Nanobody recognition of a DUF1330 domain-containing protein

A surface that mixes leucines with glutamines and serines poses a double problem: a binder must cover nonpolar side chains while leaving polar ones with hydrogen-bond partners. The largely helical site considered here, on a bacterial DUF1330 domain-containing protein, was of this kind. Nothing was measured, and all structures and effects on binding were predicted by a model.

Target sequence: MNKQNLSRRQFLGSSSAAGLAIASGLGVTQSANAHVVEINAISPTQEQLQEFLALPEQPVVMVNLLKFKADGGAAEYAKYSAGVGPLLEKVGARIIFSSTTAMCFLGNGDWDAIALVEYPRPAALLQMSSSPEYQAIAGFRQDGLAGQINYAVWQNA

Starting nanobody, numbered sequentially along the chain: QVQLQESGGGLVQPGGSLRLSCAASGLTGSILYMSWYRQAPGKERELVATTFYYFGGEQYADSVKGRFTISRDNAKNTVSLQMNSLKPEDTAVYYCNLMTIDLDTTEEYWGQGTQVTVSS

Structure prediction before any mutation:
């Protein structure tokens, strides 16, 4: 097996603004989506993924804002949660905060749960996500969620 | 050595259909995504469609939504682009693009391109 150190390359082209998921039913009424934060994204755009891979090689916290499907979504997501812990450990990641939303105190967010997961490096998330073991449980996450927003953040001292 | 083998380009009348295919071989890591790009004469290369392996889902350029469908065969590491309702504006060289990850190293690969010409 070749162990050559392959460096990350920049994309040759920029992604179009179509990285937003207009595949949602929201594309029917364009005015309803002005200035609305995307809540139904399933995957990053190529541009978002490239920017993530270009982050410094240091610990990163992934903020997960989760909205469950009304008809059993939380139970389906729990199947994912039961399986993901060992996979996080394999890449050196850990859940640093897990929660259930009690109420939206200010603003109009309607999130059911917030979770913070620390990864030792941005690439660790992708190593886990691309593994066969993760892919075996990824469907439980997708089937459980009505929507999500993820942020990559730096933890301040 | 990673290689991308493209096929399916050609000449078609407006309103017609073509199916592009791209097979990846020689992989030493995992596929993060496969994409189709296109480049018309005098223009920059632009993203057409992407299929993501680990997140699931697809991304499409606005100009092709509803007309093009990207699909994949994981067992053969092959991606296809079904192009329907083709327009003269779709005329371009179409390139297969592959992003891989091996441990914590990513690498990008490009095919040689296949010509699609939509002309009456």
């Amino acid at each position: 097996m070749n162990k050559q150190n392959l460096s990350r390359r920049q994309f040759l082209g920029s992604s179009s603004a179509a990285g937003l998921a207009i595949a949602s039913g929201l594309g029917v009424t364009q005015s309803a989506n002005a200035h609305v934060v995307e809540i139904n994204a399933i995957s990053p755009t190529q541009e978002q993924l490239q920017e993530f891979l270009a982050l410094p090689e240091q610990p990163v916290v992934m903020v997960n804002l989760l909205k469950f499907k009304a008809d059993g979504g939380a139970a389906e997501y729990a199947k994912y949660s039961a399986g993901v812990g060992p996979l996080l450990e394999k890449v050196g990641a850990r859940i640093i905060f897990s929660s259930t939303t009690a109420m939206c105190f200010l603003g109009n967010g309607d999130w059911d749960a917030i979770a913070l997961v620390e990864y030792p490096r941005p690439a660790a998330l992708l190593q886990m996500s691309s593994s066969p073991e993760y892919q075996a449980i990824a469907g439980f996450r997708q089937d459980g969620l009505a929507g999500q927003i993820n942020y990559a953040v730096w933890q301040n001292a | 050595q990673v290689q991308l083998q493209e096929s399916g380009g050609g000449l078609v009348q407006p309103g017609g259909s073509l199916r592009l295919s791209c097979a990846a071989s020689g992989l030493t890591g995992s596929i993060l995504y496969m994409s189709w790009y296109r480049q018309a004469p005098g223009k920059e290369r632009e993203l057409v469609a992407t299929t993501f392996y680990y997140f699931g889902g697809e991304q499409y350029a606005d100009s092709v939504k509803g007309r093009f469908t990207i699909s994949r065969d994981n067992a053969k590491n092959t991606v296809s682009l079904q192009m329907n309702s083709l327009k003269p504006e779709d005329t371009a060289v179409y390139y297969c693009n592959l992003m891989t990850i091996d441990l914590d190293t990513t690498e990008e690969y490009w095919g040689q391109g296949t010509q699609v010409t939509v002309s009456s």

Each design was made from, and compared with, the best design up to that point, called the reference. All edits were in the nanobody.

With Y33K in CDR1 and T50S in CDR2, the estimated affinity was far lower than that of the reference. Y33 had rested against target Q46 and L49, and T50 had hydrogen-bonded to Q46. The variant could not be placed reliably, although a charge beside the target leucine was a plausible liability.

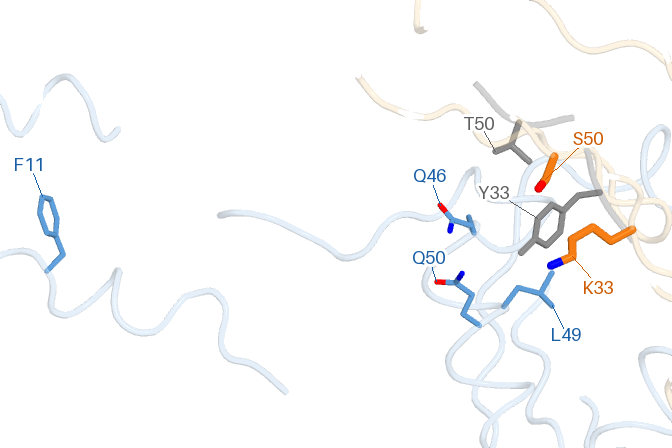
Y33K and T50S near target Q46, L49 and Q50, with old side chains gray, new ones orange and target residues blue. Here and below, any dashes link polar atoms that lie close in one sampled model; the discussion ignores those that don't recur across predictions.

The pair Y33R and E107D was also judged by the model to bind far worse, again without a dependable arrangement. E107, in CDR3, had made no steady contact, so suspicion fell on the long, positive side chain at position 33 common to both designs.

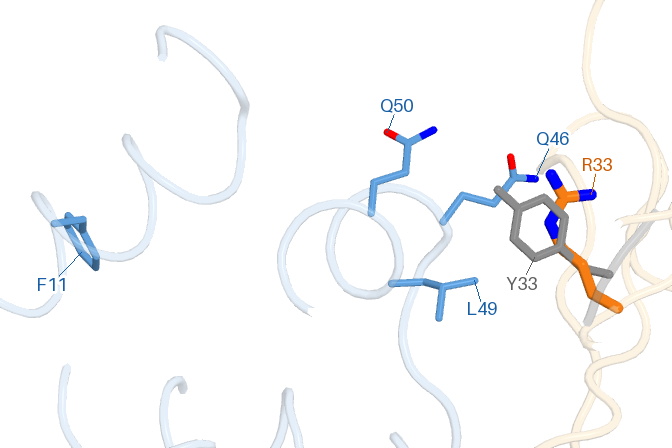
Y33R near target Q46, L49 and Q50.

For the binder carrying S30N in CDR1 and Y54P in CDR2, predicted association was favored, and it became the reference. Whereas S30 had only grazed target S130, the longer N30 lay against it and formed a hydrogen bond. Proline kept the tyrosine's contacts with target L126 and S129 but not L49 or S130, and the backbone hydrogen bond to target Q135 passed to the neighboring Y53. Either added polar reach or a stiffer loop could have helped.

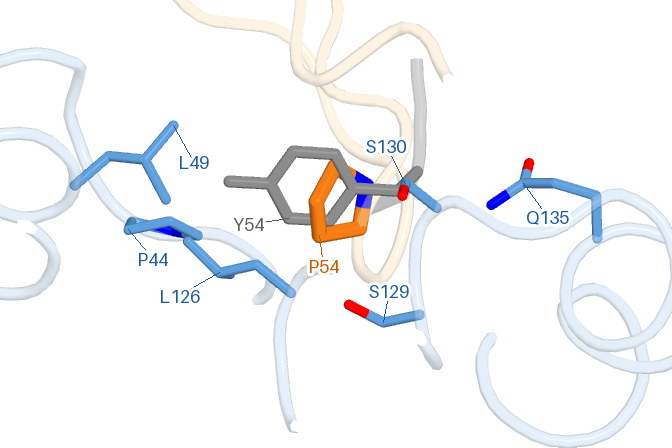
Y54P among target L49, L126, S129, S130 and Q135.

Relative to this reference, Y53T with T106V in CDR3 was expected to bind worse. T53 kept the backbone bond to target Q135 but lost the tyrosine's packing there, while V106 met target L53 as threonine had. Nearby, F52 left target T45 and Q46, and P54 left L126, suggesting a less snug CDR2.

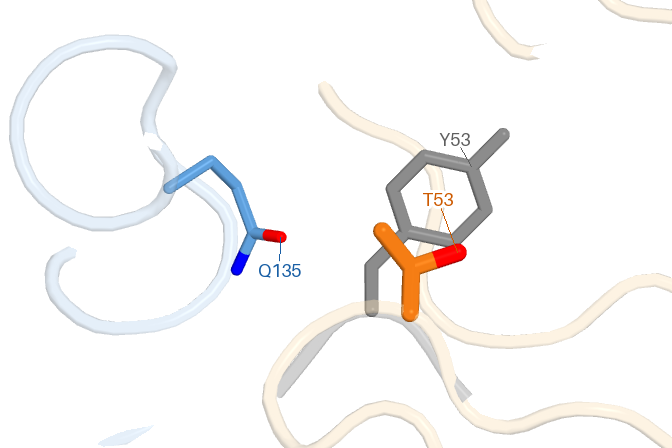
Y53T beside target Q135.

The estimated affinity of the L32F and F55Y variant was far lower, and no convincing complex emerged. In CDR1, L32 had touched target L126; in CDR2, F55 had nestled against target L125, S129 and Y134. A bulkier residue at the first position or an added hydroxyl at the second may have been hard to accommodate.

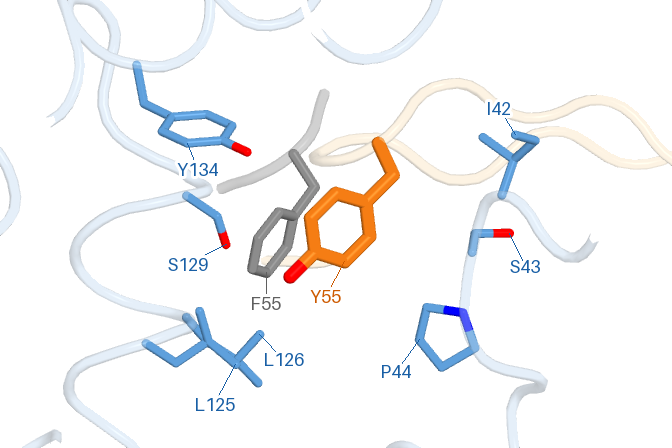
F55Y near target L125, S129 and Y134.

The CDR3 edits D102Y and D104N were judged equivalent to the reference in modelled binding and were not retained. Position 102 remained marginal to target Q127. D104 had formed a salt bridge with target R121 but lay near the like-charged E57. Neutral N104 lost both effects, rested against R121 and hydrogen-bonded to the backbone of target A124 and, through its own backbone, to Q127. Gains and losses apparently balanced.

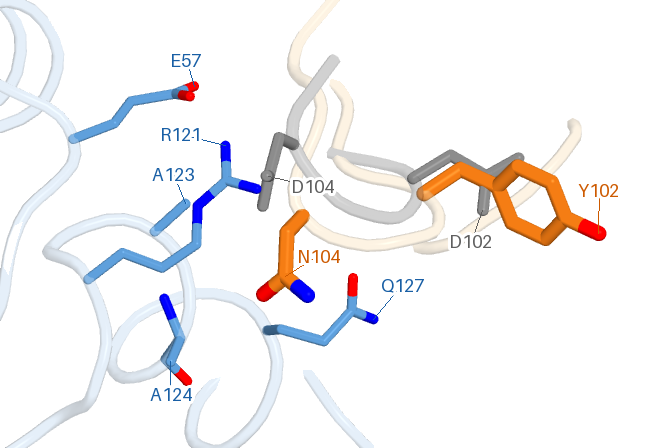
D104N and D102Y near target E57, R121, A124 and Q127.

With Y33S, F52I and D104T, computed association was favored, and this design became the reference. S33 gave up the tyrosine's packing and its bond to target Q50 but hydrogen-bonded to Q46, which lost its bonds to the binder's S35 and Y37. In CDR2, I52 kept only target P44 and T45 from the phenylalanine's broader footprint. T104 touched target R121 without bringing a charge near E57. Smaller side chains may have allowed better seating, though no edit could be credited alone.

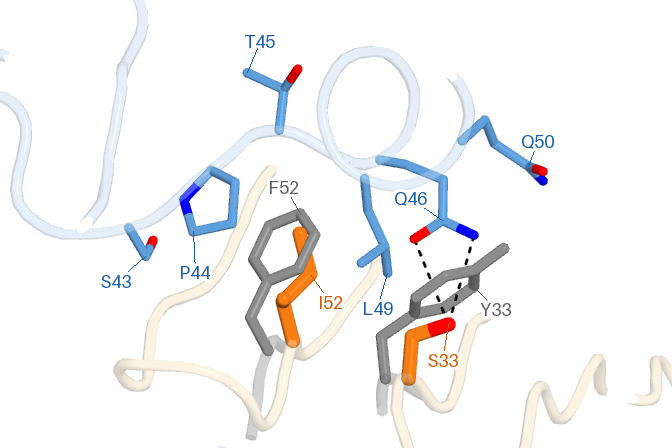
F52I and Y33S near target P44, T45, Q46, L49 and Q50.

On this new background, Y53T and T106V were expected to bind better, and both were carried forward. T53 preserved the tyrosine's packing against target S130 and Q135 and its backbone bond, while V106 offered target L53 a wholly nonpolar side chain. Binder L47, T50 and I52 also closed around target Q46. The same pair had been unfavorable earlier, so its value appeared to depend on the surrounding residues.

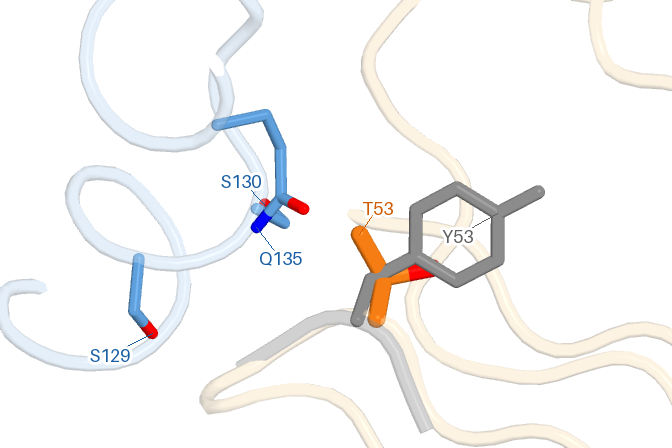
Y53T beside target S129, S130 and Q135.

With L32S and S33A, the estimated affinity fell far below that of the reference, and the binder's position became uncertain. The edits removed the leucine that covered target L126 and the hydroxyl that bonded to Q46, presumably weakening a nonpolar and a polar anchor at once.

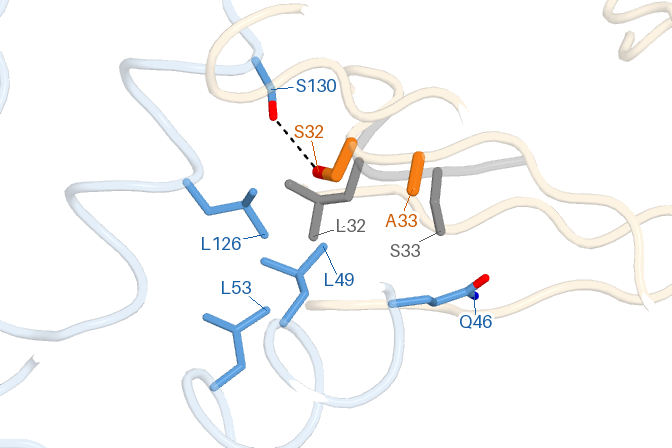
L32S and S33A near target Q46, L49 and L126.

A design combining I31W, F55M and I101F was judged far worse in modelled binding. W31, in CDR1, stayed peripheral to target S130, and F101, in CDR3, kept the isoleucine's contacts with target A123, L126 and Q127. M55 gained a backbone bond to target R141 but lost S129 and Y134, and binder L103 lost its backbone bond to Q127. Flexible methionine may have filled the space less well than a flat ring.

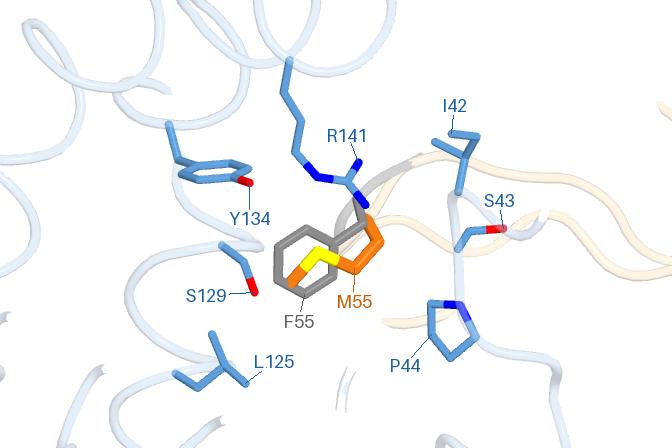
F55M among target S43, P44, L125, S129, Y134 and R141.

For the binder carrying I31L and G57F, predicted association was strongly disfavored. Position 31 still only brushed target S130. In CDR2, F57 made fuller contact with target S43 than glycine had, but T53 lost its packing against target Q135, P54 left L126 and F55 left L125. Replacing glycine may have distorted the loop.

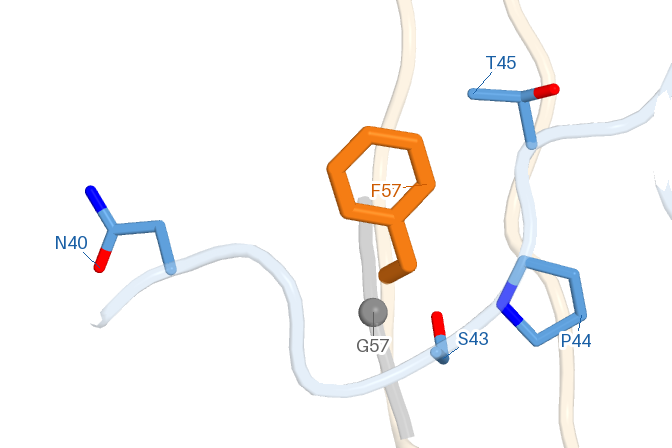
G57F near target S43, P44 and T45.

Relative to the reference, the CDR2 edits P54T and Q59T were expected to bind far worse. T54 touched target S129 in place of L126 and S130. Q59 had lain against target T45 and hydrogen-bonded to the Q46 backbone, whereas the shorter T59 scarcely reached P44. T50 also lost its bond to Q46. Both proline's rigidity and glutamine's reach could have mattered.

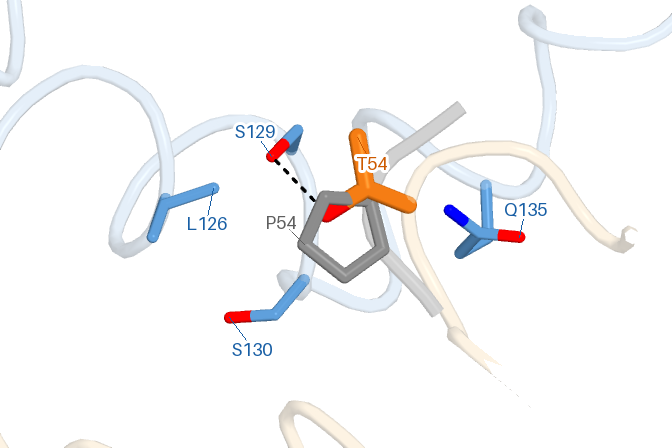
P54T near target L126, S129, S130 and Q135.

The estimated affinity with I52T, Q59F and L103W was lower, and the binder shifted on the target. T52 exchanged target P44, T45 and Q46 for L49. F59 touched P44 and T45, but its ring could not replace the glutamine's hydrogen bond. In CDR3, W103 kept the backbone bond to target Q127 and added packing there and against V91, which apparently did not compensate as F55 withdrew from L125 and Y134.

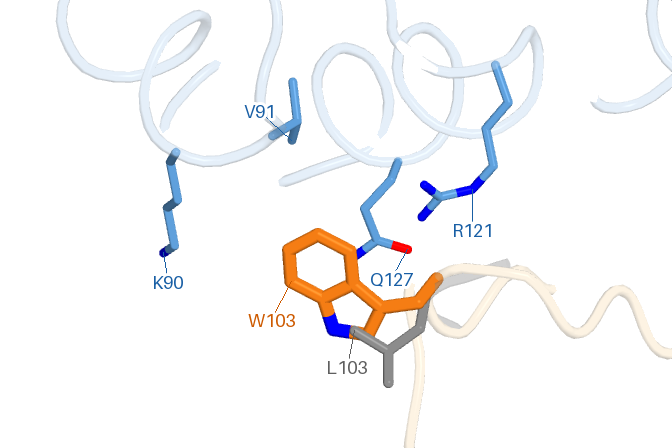
L103W near target V91, R121 and Q127.

The pair S33A and E108D was judged worse in modelled binding. Alanine could not hydrogen-bond to target Q46, and T50 and I52 lost their packing against that residue. In CDR3, D108 lost the glutamate's faint contact with target Q50. The missing hydroxyl seemed the likelier cause, and the milder outcome than with L32S and S33A suggested that L32 also mattered.

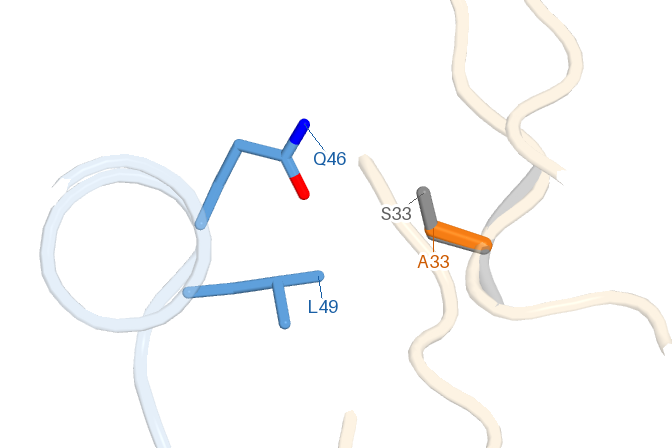
S33A near target Q46 and L49.

With N30H, I31Q and T50H, computed association was strongly disfavored. H30 extended from target S130 to S131 and P132, while Q31 remained marginal. H50 touched target Q46 without the threonine's hydrogen bond, although binder Y37 regained one, and I52 left T45 and Q46. The larger histidine may have crowded this region.

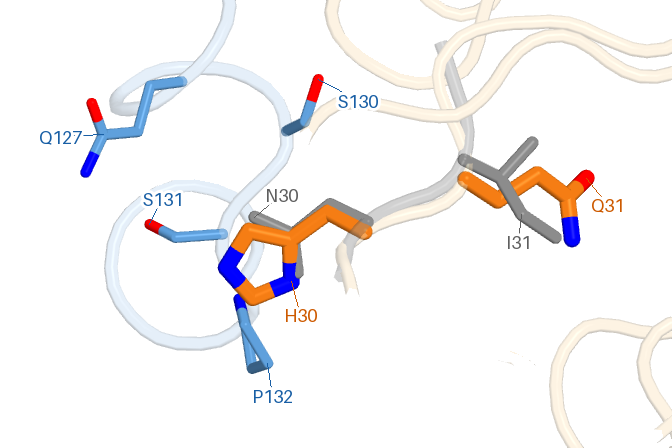
N30H and I31Q near target S130, S131 and P132.

The best design overall therefore carried S30N, Y33S, F52I, Y53T, Y54P, D104T and T106V. Its interface was modelled with confidence, and it was predicted to bind far better than the starting nanobody.

Final sequence: QVQLQESGGGLVQPGGSLRLSCAASGLTGNILSMSWYRQAPGKERELVATTITPFGGEQYADSVKGRFTISRDNAKNTVSLQMNSLKPEDTAVYYCNLMTIDLTTVEEYWGQGTQVTVSS

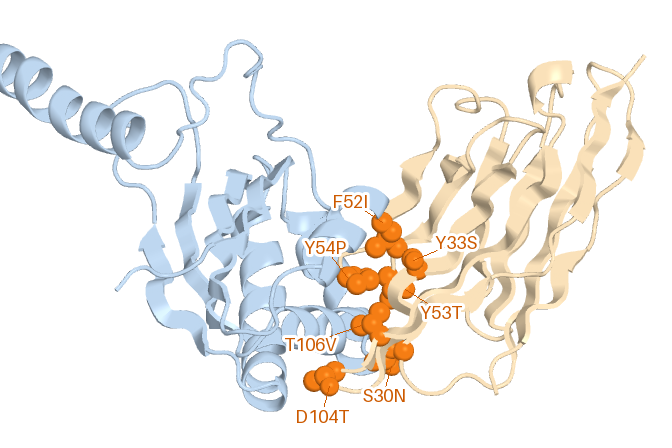
The final complex, with the target pale blue, the binder pale orange and side chains that differ from the start as orange spheres.

Although the edits were always tested in combination, the predictions favored a consistent chemistry. Around target Q46, they favored small hydroxyl side chains at binder positions 33 and 50, isoleucine at 52 and a glutamine at 59 long enough to reach the backbone. Target L126 was best covered by L32, P54 and I101, and the surface bounded by P44, L125 and Y134 by the ring of F55. At the edges, the preferred design placed N30 and T53 against target S130, valine at 106 against target L53 and an uncharged residue at 104, with backbone bonds from positions 53, 56 and 103 to target Q135, S43 and Q127. The predictions argued against designs with a positive charge or alanine at 33, bulk at 50 or 57, or replacements for L32, P54, F55 and Q59, and extra contact from larger rings did not in itself bring better predicted binding.